Target, a bacterial 3'-5' exonuclease: MIFTAIDFETADHGRDSACAVAAVTVADDEIIDRYVQLIRPPRADFFFTHIHGISWEDVETSPTFADIWPALSEFLAPSDFLVAHNAGFDRSVLNKCCQTSDIAIPDKRFACTVKAARSAWRDLPSHKLNIVCDHLSIPLQHHDALSDAEACARIAIQATQMGVIL

Starting minibinder, 69 residues: FFERLRREWRPILKELQRELMALPPDVRVGIIINERGARPVVLDPRGTRGVSPARLQADAQAILDRILA

Here is the predicted structure of the unmutated complex.
């Protein structure tokens, strides 16, 4: 089983406003590769810098989503499916970025690690990323794309070891 | 593993990008990280004339290695 955990950071309320992505591939319960990329979003007004620390000036010379897609799609290609913590969000970002860039939406399903964690660790007060990471002693630099994606990958690994079907 | 890279990948990528932009040809970059190290992903969607992909990759790798040193 090969899966890739994805985390996007977004610049504004548009789902096509990805300004960072990290992808973390797992094979045989081990993290084998990580891809990190800053992305120039389609608009320069940033609404979420106070959350993730990324401003327009950090990414104004970065490649666009269209520019990175060949590399990102090649990185995702070996995976049977994708995972994200609250997968509906990251799926909507990926889909809208593809649509805005005139790229066919990839035919890979998303599994949700919020759902997986809820199934594996039913007694937690919530299944937000930081709460699950605290429970599992996973280091987290929250709202950093690489740290969040790696944490998501590790949650998915441990949930499957508990018998959760992703 | 490369703890500095995991913690500080954004400033490292920005510096790598800045140095590559100062050279002809002006290309963009991402990073792949695994147990063997860090490898730049050179993004040249226009296909830069007169410079081989292998040369671009080697130049990017040399810069990244120096930044991480």
């Amino acid at each position: 089983m090969i899966f890739t955990a994805i985390d996007f950071e977004t610049a504004d309320h548009g789902r096509d406003s990805a300004c960072a992505v990290a992808a973390v591939t797992v094979a045989d319960d081990e993290i084998i590769d990580r891809y990190v990329q800053l992305i120039r979003p389609p608009r320069a007004d940033f609404f979420f810098t106070h959350i993730h620390g990324i401003s327009w000036e950090d990414v104004e010379t970065s490649p666009t989503f269209a520019d990175i897609w060949p590399a990102l799609s090649e990185f995702l290609a070996p995976s049977d499916f994708l995972v994200a913590h609250n997968a509906g969000f990251d799926r909507s970002v990926l889909n809208k970025c593809c649509q805005t860039s005139d790229i066919a939406i990839p035919d890979k399903r998303f599994a949700c690690t919020v759902k997986a964690a809820r199934s594996a660790w039913r007694d937690l007060p919530s299944h937000k990323l930081n709460i699950v990471c605290d429970h599992l002693s996973i280091p987290l630099q929250h709202h950093d794309a690489l740290s969040d994606a790696e944490a998501c990958a590790r949650i998915a690994i441990q949930a499957t070891q508990m018998g959760v079907i992703l | 593993f490369f703890e500095r890279l995991r913690r500080e990948w954004r400033p490292i990528l920005k510096e790598l990008q800045r140095e590559l932009m100062a050279l002809p040809p002006d290309v963009r970059v991402g990073i792949i990280i695994n147990e063997r190290g860090a490898r730049p992903v050179v993004l040249d969607p226009r296909g830069t004339r007169g410079v081989s992909p292998a040369r671009l990759q080697a130049d990017a790798q040399a810069i990244l290695d120096r930044i991480l040193a």

The site centered on the target's strand from Asp33 to Leu38. The binder's first strand paired with it through backbone hydrogen bonds, its first helix lay across target Leu38 and Leu146, and its second strand reached target Tyr35, Pro63 and Ile68. All structures and binding changes here were computed, not measured.

## Trial 1: position 43

Leu43→Tyr scored far below the starting design, the first reference. In the binder's second strand, leucine had packed against target Pro63 and Ile68. Tyrosine kept both, reached Gln37 and Ala71, and hydrogen-bonded to Tyr35 and Gln37. The added contacts did not explain the loss, though the ring may have been too bulky.

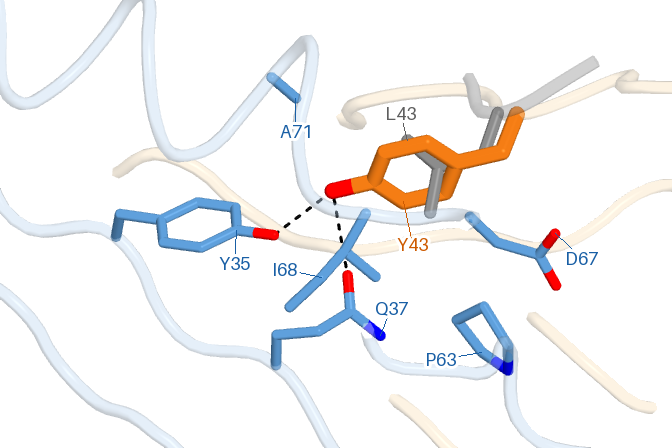
Leu43→Tyr, old side chain gray and new orange, with target Tyr35, Gln37, Pro63 and Ile68 in blue. These views use one predicted model apiece and draw its polar contacts as dashes; the text counts only contacts that most of the models share.

## Trial 2: position 34

Asn34→Thr was computed to be unfavorable. At the end of the binder's first strand, asparagine had rested against target Asp33 and hydrogen-bonded to it. Threonine only grazed target Ile32 and Asp33, perhaps because its branched side chain held its polar group too near the backbone.

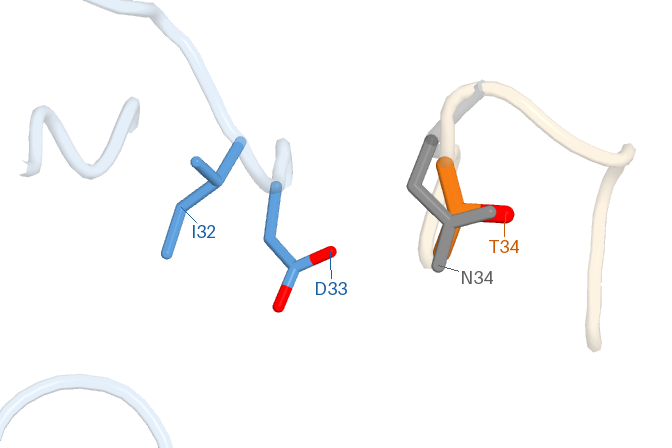
Asn34→Thr beside target Ile32 and Asp33.

## Trial 3: position 29

Val29→Leu sharply reduced predicted binding. This first-strand residue kept its backbone hydrogen bond to target Gln37, although binder Asn34 stopped packing on target Asp33. Neither side chain packed on the target, so leucine may have disturbed the binder's own fold.

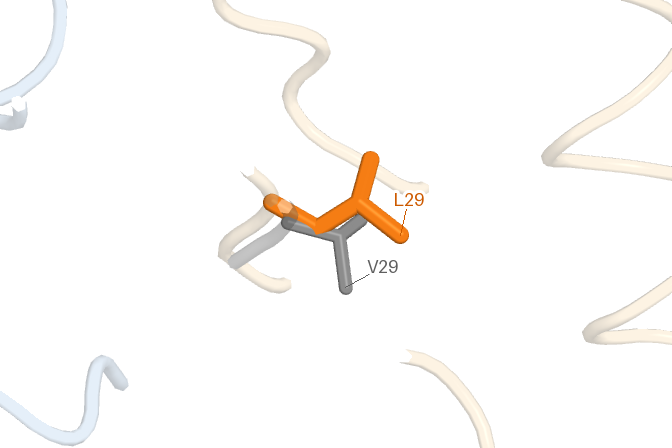
Val29→Leu, with no target residue close enough to draw.

## Trial 4: position 31

Ile31→Val ranked much lower. Backbone pairing between this first-strand residue and target Val36 survived, while contacts shifted elsewhere: binder Trp9, for example, traded packing on target Gln37 for Asp144. Removing one carbon may have left a gap between the binder's strand and helix.

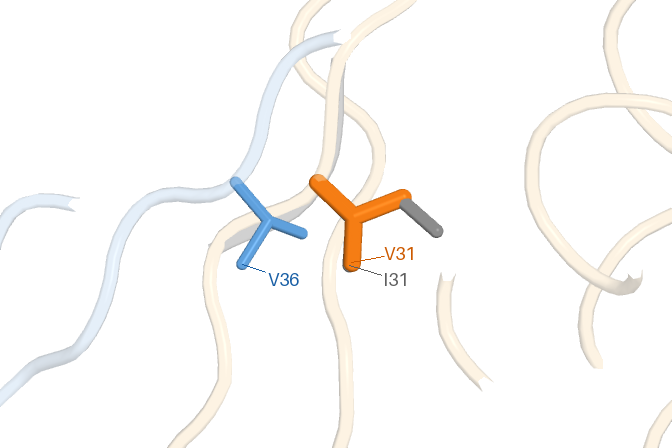
Ile31→Val opposite target Val36.

## Trial 5: position 1

Phe1→Ala underperformed badly in silico. The binder's terminal phenylalanine had lain against target Arg34, and an aromatic ring is a good partner for arginine's flat, charged head. The alanine variant could not be placed with confidence, so blaming that lost contact remained tentative.

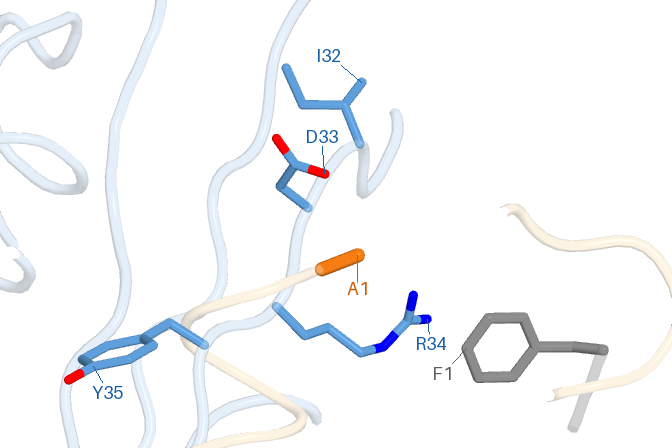
Phe1→Ala, laid onto the reference pose near target Asp33 and Arg34.

## Trial 6: position 9

Trp9→Pro was computed to be strongly unfavorable. From the binder's first helix, tryptophan had covered target Val36, Gln37, Leu38 and Leu146 and hydrogen-bonded to Asp144. Proline touched Val36, Asp144 and Leu146 but lost the rest, including the hydrogen bond. Lacking a backbone NH, it probably strained the helix too.

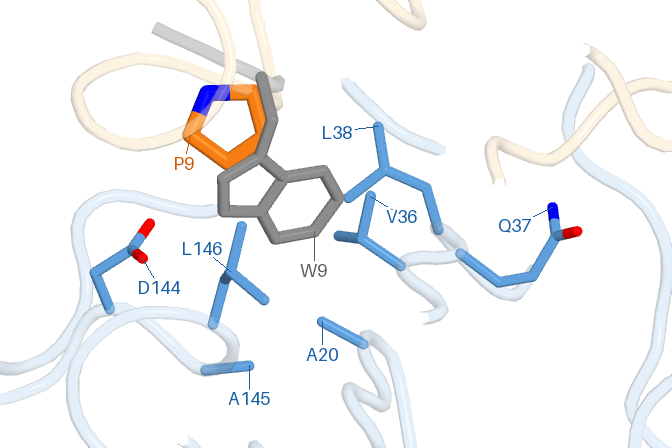
Trp9→Pro among target Val36, Gln37, Leu38, Asp144 and Leu146.

## Trial 7: position 14

Lys14→Ile left predicted binding essentially unchanged, so lysine stayed. Both residues packed from the first helix against target Leu38 and Asp58, but only lysine formed a salt bridge with Asp58. That pairing apparently added little, as is common where water competes for the charges.

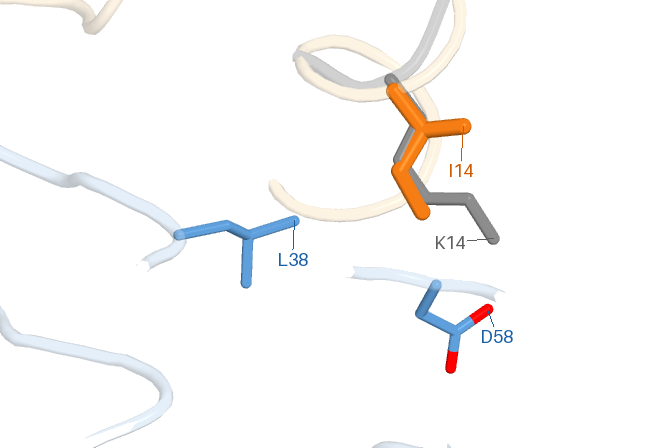
Lys14→Ile beside target Leu38 and Asp58.

## Trial 8: position 33

Ile33→Phe outperformed the reference in silico and was carried forward. This first-strand residue kept its backbone pairing and packing with target Arg34, while the ring also reached Val36 and Leu146. Covering these nonpolar side chains plausibly drove the gain. Nearby, binder Arg6 left target Leu146, and binder Asn34 exchanged packing on target Asp33 for a hydrogen bond to the target's Ile32 backbone.

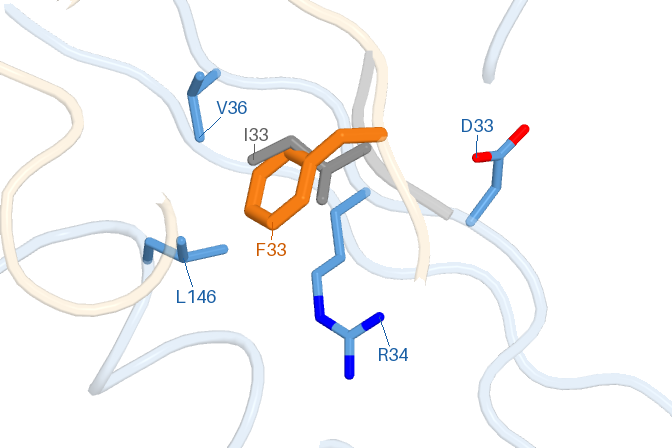
Ile33→Phe against target Arg34, Val36 and Leu146.

## Trial 9: position 32

Ile32→Thr scored level with the new reference and was not kept. Like isoleucine, threonine is a branched residue suited to strands, and it still packed on target Tyr35 and Phe75. Binder Asn34 lost its hydrogen bond to target Asp33, suggesting that this bond alone was not decisive.

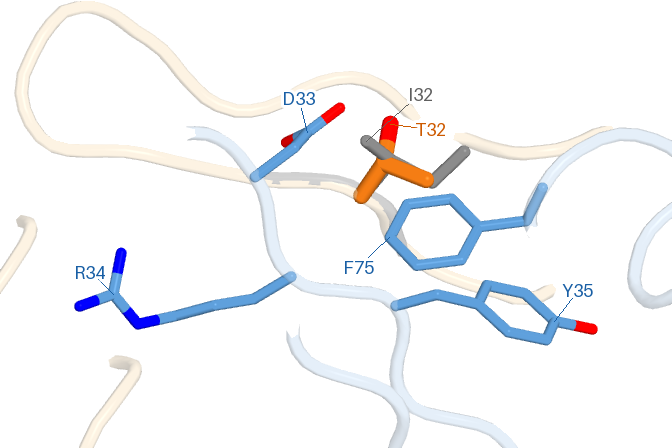
Ile32→Thr beside target Tyr35 and Phe75.

## Trial 10: position 33

Phe33→His ranked far below the reference. Histidine preserved the backbone pairing and the packing on target Arg34 and Leu146, but missed Val36. Its smaller, more polar ring was probably costly to bury against this largely nonpolar patch.

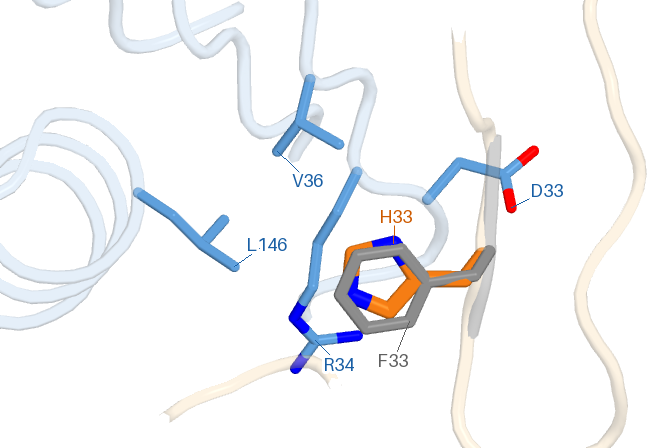
Phe33→His near target Arg34, Val36 and Leu146.

## Trial 11: position 31

With Ile31→Asp, predicted binding was greatly reduced. Isoleucine had paired through its backbone with target Val36, whereas the variant had no reliable modelled position. A short, charged side chain may have disrupted nonpolar packing that supported the strand.

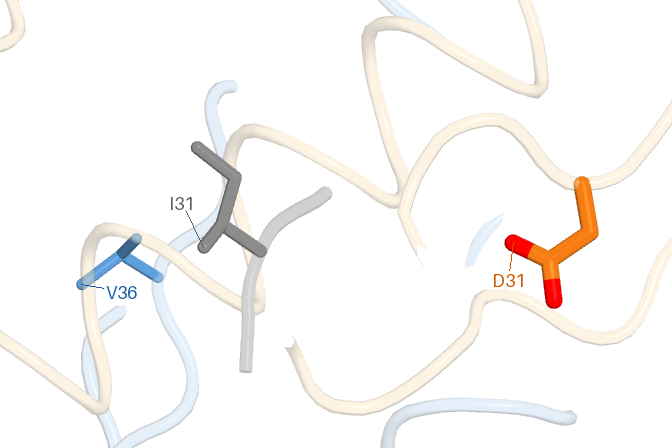
Ile31→Asp, laid onto the reference pose opposite target Val36.

## Trial 12: position 33

Phe33→Tyr was computed to be about neutral, and phenylalanine stayed. Tyrosine held target Arg34 and Leu146 but, like histidine, missed Val36, so that contact could not account for histidine's large drop. A big, mostly nonpolar ring seemed more important. Binder Arg6 lost its salt bridge to target Glu150 but also escaped the like charges of Arg34 and Arg154, changes that may have offset each other.

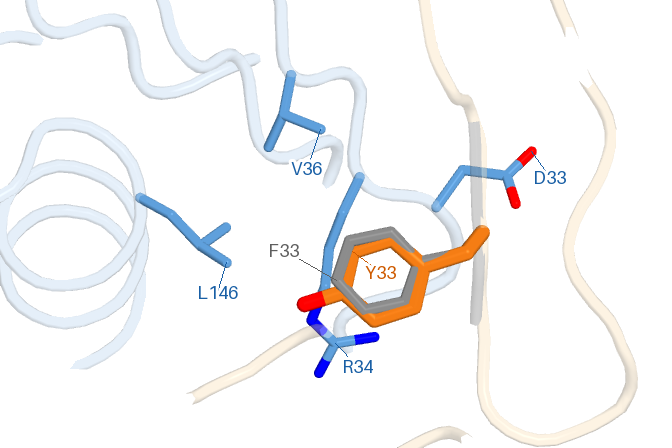
Phe33→Tyr near target Arg34, Val36 and Leu146.

## Trial 13: position 32

Ile32→Val ranked alongside the reference and was not adopted. Valine retained the packing on target Tyr35 and Phe75. Together with threonine, it suggested that a smaller branched side chain sufficed here.

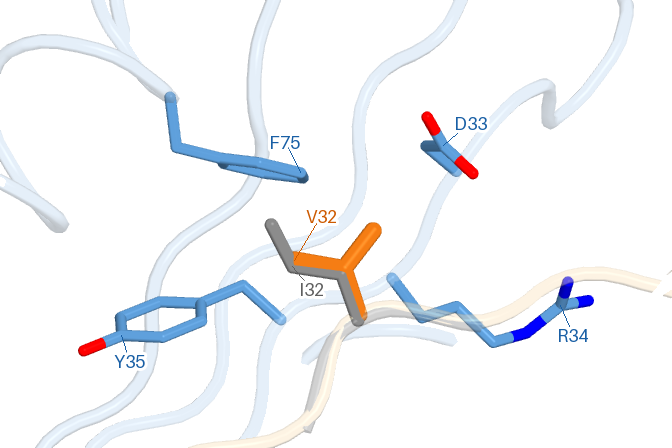
Ile32→Val beside target Tyr35 and Phe75.

## Trial 14: position 34

Asn34→Arg scored far below the reference. A salt bridge to target Asp33 replaced asparagine's hydrogen bonds to that residue and to the target's Ile32 backbone. Since threonine had also fared poorly, the compact amide's overall fit probably counted for more than opposite charge.

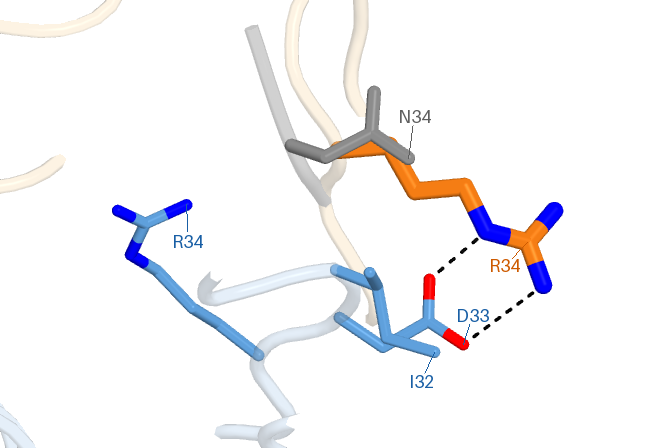
Asn34→Arg near target Ile32, Asp33 and Arg34.

## Trial 15: position 24

Pro24→Tyr improved predicted binding and joined Phe33 in the reference. Neither residue made lasting contact with the target from this binder loop, but binder Gln17 gained a hydrogen bond to the backbone of target Thr61. The effect was presumably indirect, with the altered loop perhaps letting the first helix settle differently.

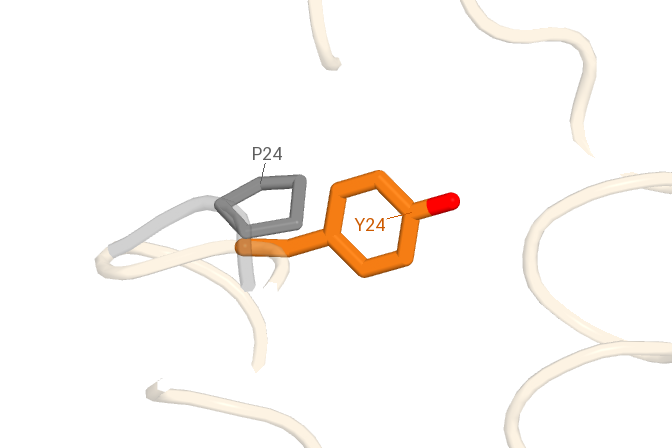
Pro24→Tyr, with no target residue close enough to draw.

## Trial 16: position 2

Phe2→Val made little difference in silico and was set aside. At the start of the binder's first helix, the reference's phenylalanine packed on target Arg34, which valine only brushed. Binder Phe33 also lost contact with target Val36. Neither contact appeared essential.

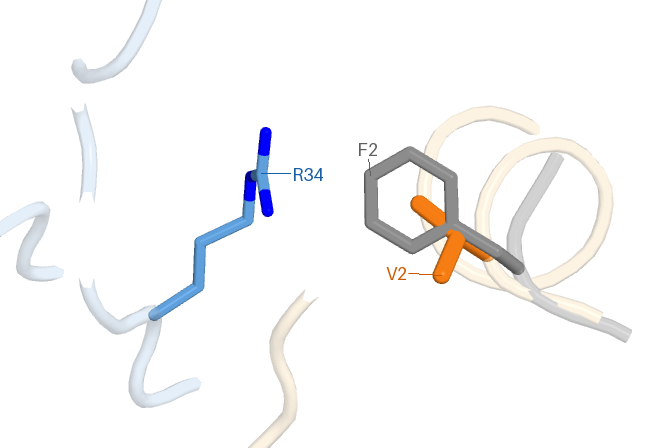
Phe2→Val beside target Arg34.

## Trial 17: position 31

Ile31→Met scored on a par with the reference, so isoleucine remained. Methionine kept the backbone pairing with target Val36 and added side-chain packing there, while binder Lys14 stopped packing on target Asp58. Set against valine and aspartate, this suggested a need for a nonpolar residue of about isoleucine's size.

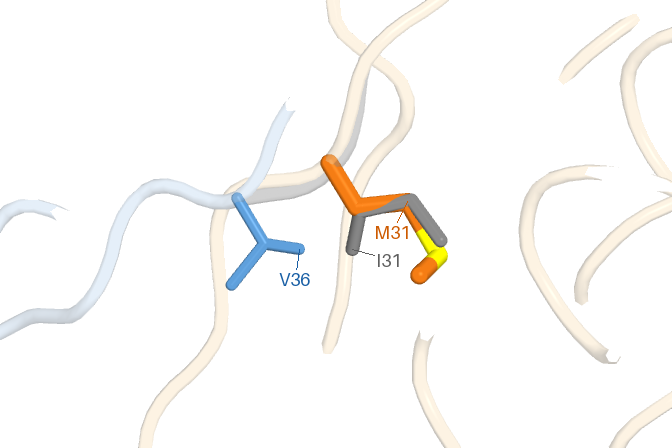
Ile31→Met against target Val36.

## Trial 18: position 2

Phe2→Met left predicted binding about the same and was not retained. Like valine, methionine scarcely reached target Arg34. Binder Lys14 lost its packing on target Asp58, and binder Asn34 its hydrogen bond to target Ile32, both without evident cost.

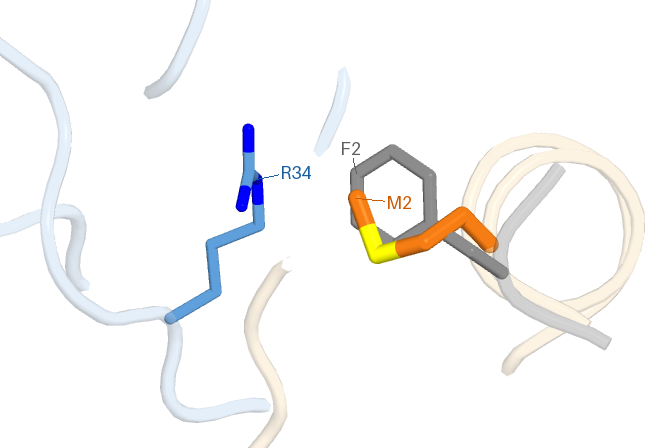
Phe2→Met beside target Arg34.

## The resulting design

The best design carried Ile33→Phe and Pro24→Tyr. It ranked far above the start, and its interface was modelled with confidence.

Final sequence: FFERLRREWRPILKELQRELMALYPDVRVGIIFNERGARPVVLDPRGTRGVSPARLQADAQAILDRILA

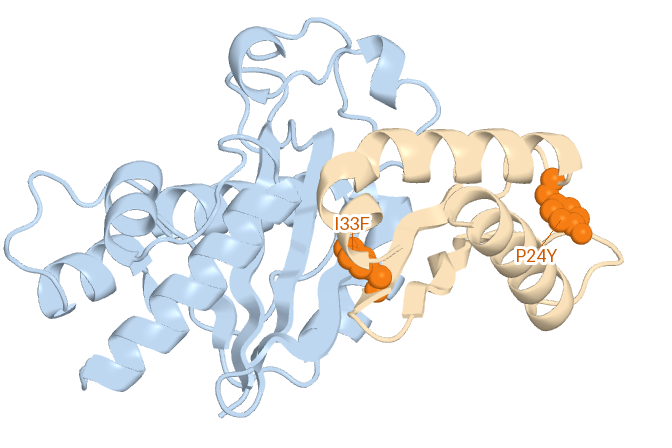
The final complex, target pale blue and binder pale orange, with the side chains that differ from the start as orange spheres.

The predictions favored a binder strand paired with target Arg34, Val36 and Gln37, backed by large, mostly nonpolar side chains. On the binder, this meant tryptophan at 9 covering target Val36 to Leu38 and Leu146, phenylalanine or tyrosine at 33 against target Arg34 and Leu146, and isoleucine or methionine at 31. They also favored keeping Phe1, Val29, Asn34 and Leu43, and placing tyrosine at loop position 24, despite its lack of steady target contact. Binder positions 2, 14 and 32 tolerated every substitution tried.

The computed results argued against proline at helix position 9, histidine at 33, a smaller or charged residue at 31, alanine at 1, threonine or arginine at 34, and extra bulk at 29 or 43. New hydrogen bonds and salt bridges did not guarantee better predicted binding when the side chain carrying them seemed a poor fit.